Substitutions in a minibinder against a cyanovirin-containing protein

The target is a cyanovirin-containing protein from Alphaproteobacteria.

Target sequence: MRNILFAASAAMVFAATAGTPAFANSTFPYTCSNTSFEWNASGQPTIQSTCLQANGSPHATSLVLMGISNQNGRLTQGTGASTFQQSCGSIKILIDGPIVTLSAYCRSSSGSNQPTSLSLNNIGNMNGNLTQQ

Starting binder sequence: DELAELKERALAALRAAKAGEARIRFFPYSDEDARLQVVVTDPDGDREVFNLFVRNPERDGDTLRLEVDIGPETHVFTLDADQLEQ

All structures and outcomes described here are computed predictions, plausible but unconfirmed by experiment.

Q: Phe53, on the binder's third strand, rests against the target's Gln86 and Cys88. What happens with the substitution F53T?

A: The variant is a poorer predicted binder, so the starting design remains the parent sequence. Thr53 touches the target's Gly89 instead, and the binder's Asp69 loses its hydrogen bond to target Asn113. Threonine is probably too short to cover the surface that the ring covers.

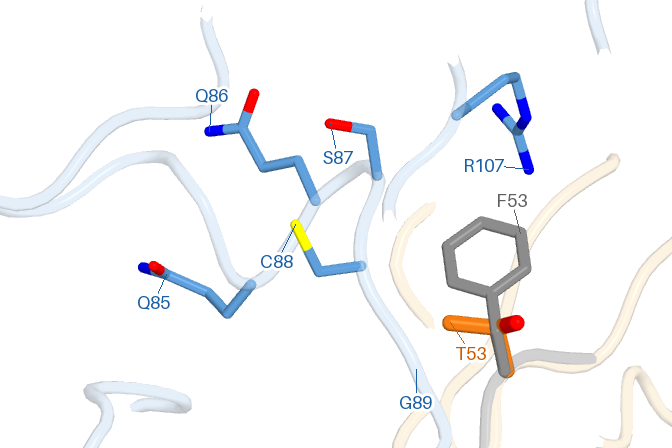
F53T near target Gln86, Cys88 and Gly89, with the old side chain in gray, the new one in orange and target residues in blue. In every panel, a dashed line is a polar contact in that particular model; the description keeps to bonds found in a majority of the models.

Q: Asn51, on the same strand, hydrogen-bonds to the backbone of target Phe37 and Ile91 and nestles against both and Trp39. Asp69, on the fifth strand, bonds to target Asn113. How do N51F and D69Y fare together?

A: They are predicted to impair binding severely and are dropped. The binder has no reliable placement on the target. A ring at position 51 may crowd the spot where the two backbones meet, but either substitution could be responsible.

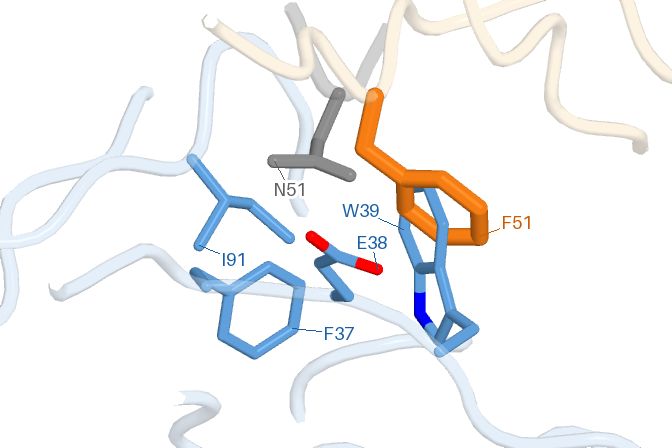
N51F overlaid on the parent's pose, beside target Phe37, Trp39 and Ile91.

Q: The binder's Arg35, on the second strand, lies against target Trp39. What does reversing its charge with R35E do?

A: The reversal is computed to be unfavorable, and arginine stays. Glu35 still touches Trp39, but the hydrogen bond between binder Tyr29 and target Gln86 disappears. An electron-rich indole ring may prefer a positive neighbor to a carboxylate.

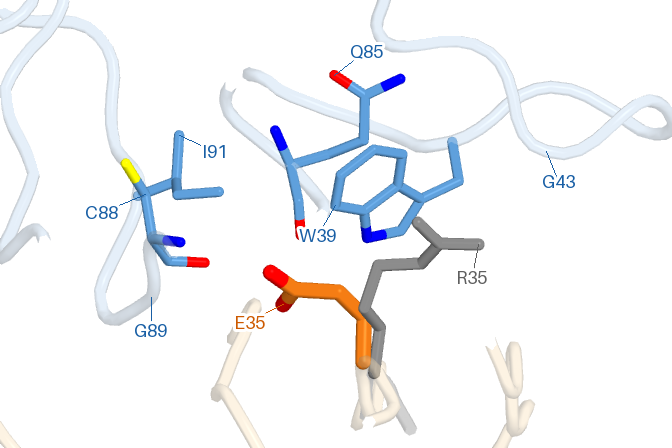
R35E with target Trp39, Gly43 and Gln85.

Q: Leu52, on the binder's third strand, only grazes target Trp39 and Ser90. What follows from L52F?

A: This is a much poorer predicted binder, and it is set aside. No convincing complex emerges. Such light contacts do not explain the loss, though a larger ring might disturb the binder's own packing.

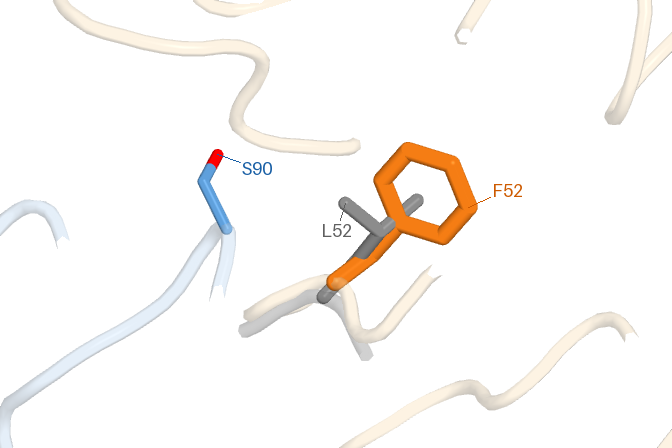
L52F near target Ser90.

Q: On the second strand, Arg35 touches target Trp39, while Gln37 touches both Trp39 and its neighbor Glu38. What about R35L with Q37H?

A: The pair is computed to be strongly unfavorable, leaving the parent sequence unchanged. The bound arrangement becomes uncertain. Long, flexible polar side chains may suit this patch, although the two effects cannot be separated.

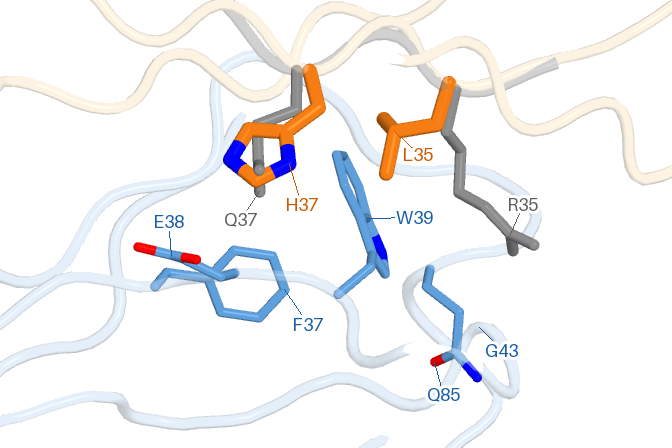
R35L and Q37H overlaid on the parent's pose, near target Glu38 and Trp39.

Q: Arg55, on the third strand, sits close to another positive charge, the target's Arg107. How does R55Q compare?

A: Predicted binding is essentially unchanged, and the substitution is not kept. Gln55 only brushes Arg107. Elsewhere, binder Leu6 meets target Ser90, and binder Arg35 bonds to the backbone of target Gly43. The repulsion apparently costs little, perhaps because water screens it.

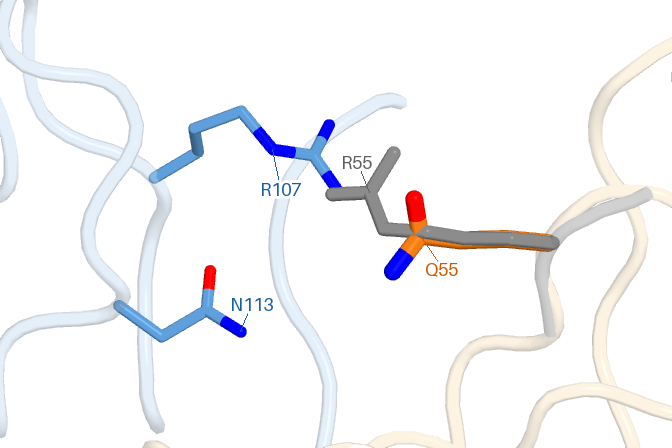
R55Q with target Arg107 and Asn113.

Q: Tyr29, in a binder loop, leans on target Gln86 and hydrogen-bonds to it. What is the effect of Y29R?

A: It is predicted to improve binding, and Arg29 enters the parent sequence. Arginine still lies against Gln86, without the hydrogen bond, while binder Phe53 gains contact with target Arg107. The benefit may come from a small shift in how the binder sits.

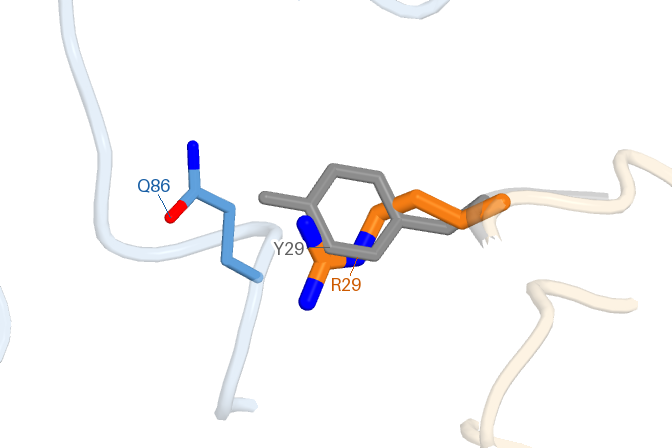
Y29R beside target Gln86.

Q: Asp82, on the binder's second helix, has no lasting contact with the target. What does D82A bring?

A: The change is computed to be neutral and is not carried forward. Ala82 makes no steady contact either, which likely explains the indifference.

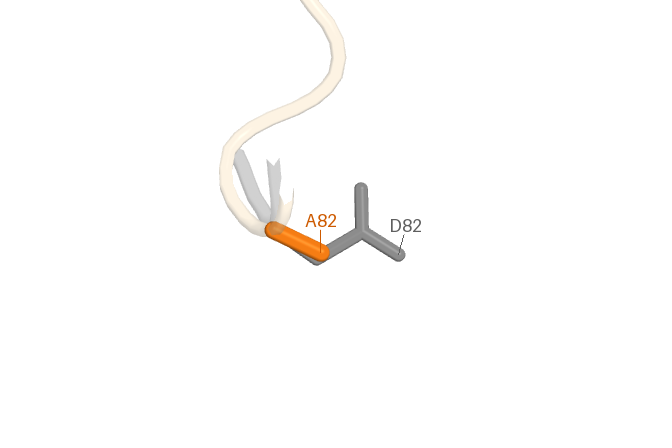
D82A, with no target residue near enough to show.

Q: The side chain of binder Asn51 bonds to the backbone of target Phe37 and Ile91. What happens when N51D turns its amide into a carboxylate?

A: The result is a far poorer predicted binder, and the parent sequence stands. The variant finds no dependable binding position. Aspartate has nearly the same shape as asparagine, so the likely cost is burying a charge among hydrophobic side chains and backbone carbonyls.

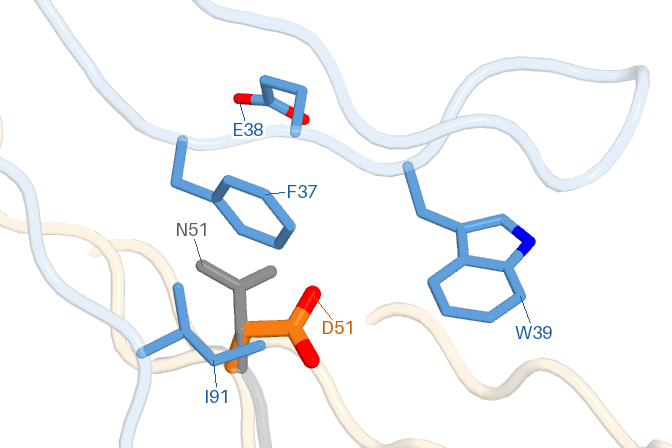
N51D among target Phe37, Trp39 and Ile91.

Q: Leu3, on the first helix, lightly touches target Tyr105, and the binder's Gln37 rests on target Trp39. How does a variant with L3I and Q37Y do?

A: It is predicted to impair binding greatly, and neither substitution is kept. No well-defined complex forms. Both variants with a ring at position 37 fare badly, which hints at limited room beside Trp39, but each carries a second substitution.

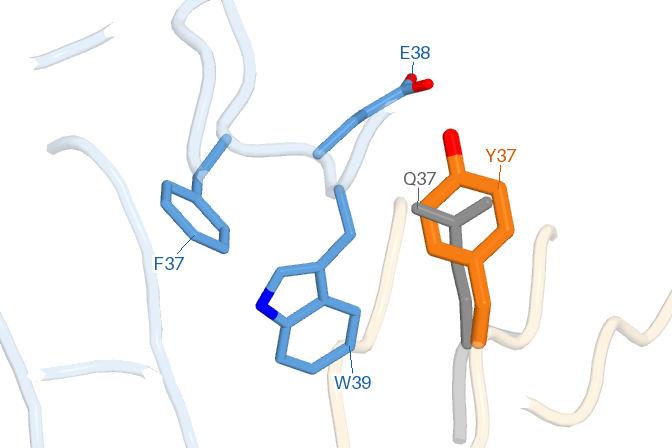
Q37Y overlaid on the parent's pose, next to target Phe37, Glu38 and Trp39.

Q: Binder Asn51 sits against target Phe37 and Trp39, and Pro72, in a binder loop, against target Tyr105. What comes of N51Y plus P72I?

A: This combination is computed to be highly unfavorable and is discarded. Where the binder would sit is unclear. As with N51F, bulk at position 51 is a suspect, though losing proline could also loosen the loop.

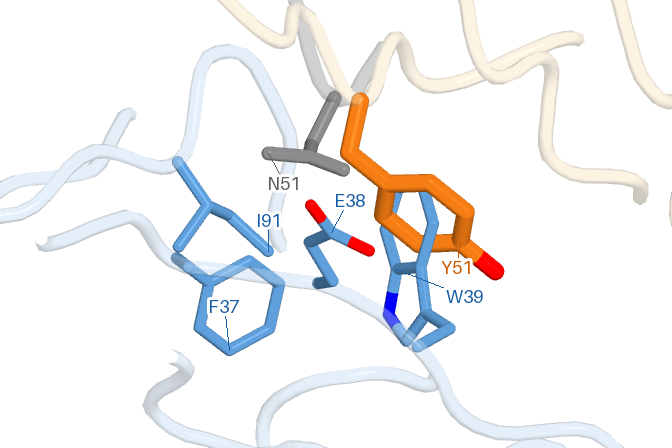
N51Y overlaid on the parent's pose, with target Phe37, Trp39 and Ile91.

Q: Val49, on the third strand, contacts target Ser36. What does one more carbon do in V49L?

A: Binding is predicted to be sharply impaired, so valine remains. The variant cannot be placed on the target with confidence. Beta-branched valine may stabilize the strand, or leucine may be too long for the space.

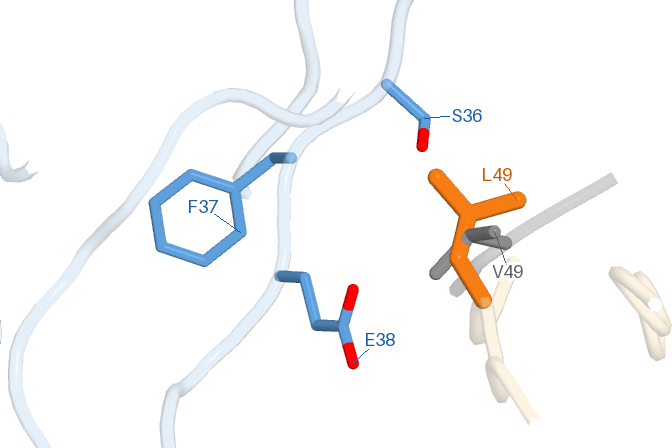
V49L near target Ser36, Phe37 and Glu38.

Q: In the parent sequence, Arg35 now touches target Trp39 and bonds to the backbone of target Gln85, while Asn51 bonds to that of target Phe37 and Ile91. What if R35Q accompanies N51D?

A: The variant is a much poorer predicted binder and is not adopted. Gln35 retains arginine's contacts and adds a bond to the backbone of target Cys88. Asp51 keeps the backbone pairing with target Ser90 and Ile91 but loses the side-chain hydrogen bonds. Binder Arg29 trades target Gln86 for the backbone of Gly43, and binder Phe53 leaves target Arg107. Given its effect alone, N51D is probably the main cause.

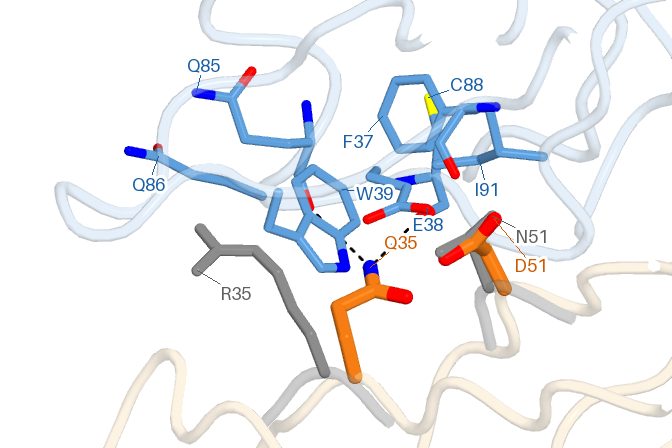
R35Q and N51D with target Phe37, Trp39, Gln85, Cys88 and Ile91.

Q: Binder Asn51 bonds to target Phe37 and Ile91 through its side chain, and to target Ser90 and Ile91 through its backbone. What does N51P do?

A: Proline is computed to be favorable and joins Arg29 in the parent sequence. Pro51 gives up the side-chain bonds, keeps the backbone pairing and fits against target Phe37, Trp39 and Ile91. Binder Phe27 and Arg35 now reach target Gly43, and binder Leu6 reaches target Ser90, while binder Val49 and Phe53 release target Ser36 and Cys88, respectively. Across the variants at this position, a compact, uncharged side chain seems to matter more than the amide's hydrogen bonds.

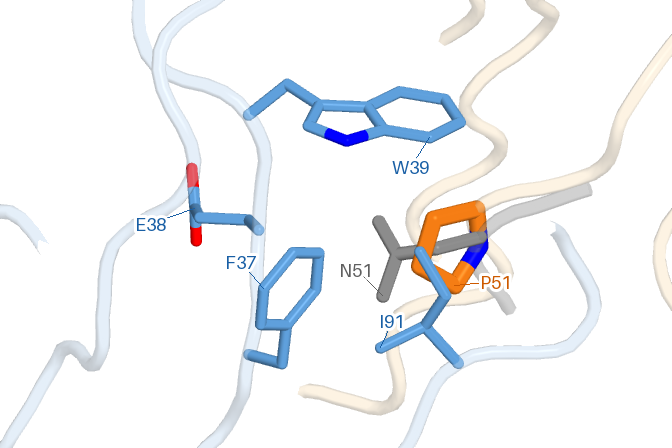
N51P beside target Phe37, Trp39 and Ile91.

Q: On the first helix, Leu3 skims target Tyr105, and binder Leu6 lies against target Ser90 and Tyr105. How do L3E and L6W fare together?

A: They yield a better predicted binder, which becomes the parent sequence. Glu3 forms a salt bridge with target Lys92 and a hydrogen bond with Tyr105, while Trp6 covers Ser90 and Lys92. Binder Arg25 gains a bond to the backbone of target Trp39, and binder Phe53 regains target Cys88, though binder Gly71 loses a bond to target Asn113. An acid for the lysine's charge and a ring for its hydrocarbon stem plausibly complement each other, but neither can be credited alone.

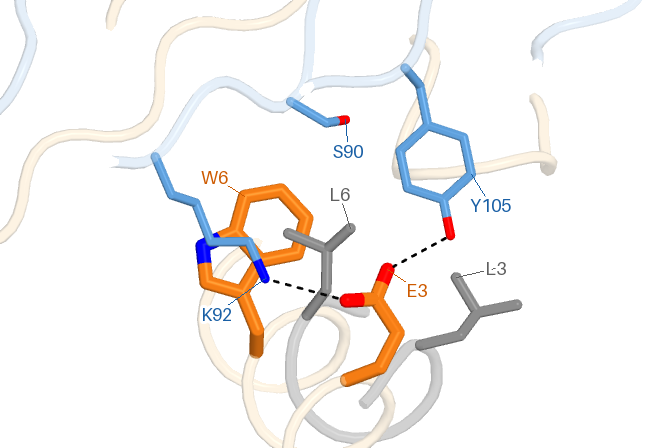
L3E and L6W with target Ser90, Lys92 and Tyr105.

Q: Leu36, on the second strand, makes only faint contact with target Trp39. What is the effect of L36D?

A: It is predicted to impair binding heavily, and leucine is retained. No trustworthy bound structure results. Side chains alternate sides along a strand, so with positions 35 and 37 facing the target, Leu36 probably faces the binder's core, where a charge would be costly.

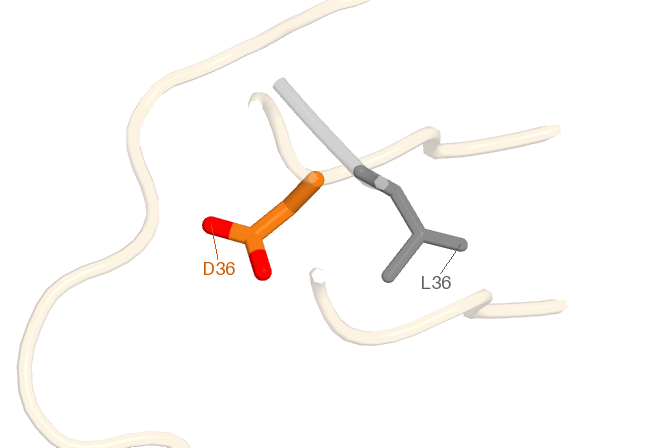
L36D, with no target residue close enough to draw.

The best design overall carries L3E, L6W, Y29R and N51P, and is a far better predicted binder than the starting design.

Final binder sequence: DEEAEWKERALAALRAAKAGEARIRFFPRSDEDARLQVVVTDPDGDREVFPLFVRNPERDGDTLRLEVDIGPETHVFTLDADQLEQ

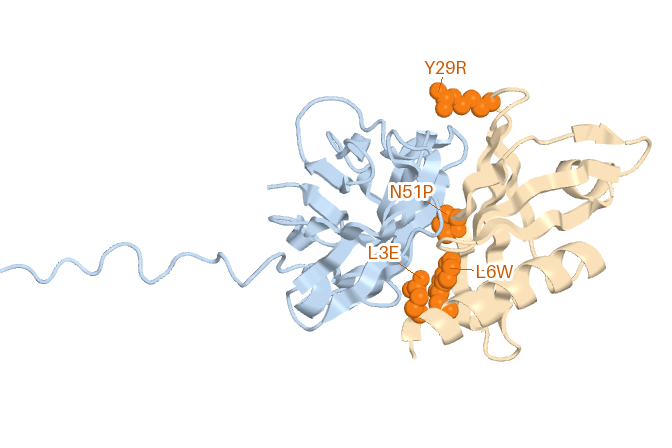
The final complex, with the target in pale blue, the binder in pale orange and the side chains that differ from the start as orange spheres.

What, then, does this target want from a binder? The predictions favor a compact, uncharged residue at binder position 51, with proline the best of those tried, set against target Phe37, Trp39 and Ile91 and paired through its backbone with target Ser90 and Ile91. Around it, they favor arginine at 35 and glutamine at 37 beside target Trp39, valine at 49, phenylalanine at 53 near target Cys88, and arginine at 29 by target Gln86. On the first helix, they favor glutamate at 3 together with tryptophan at 6, facing the target's Ser90, Lys92 and Tyr105.

The predictions argue against acids at binder positions 35, 36 and 51, against larger residues at 49 and 52, and, less certainly, against aromatic rings at 37 and 51. The substitutions tried at 55 and 82 make little computed difference.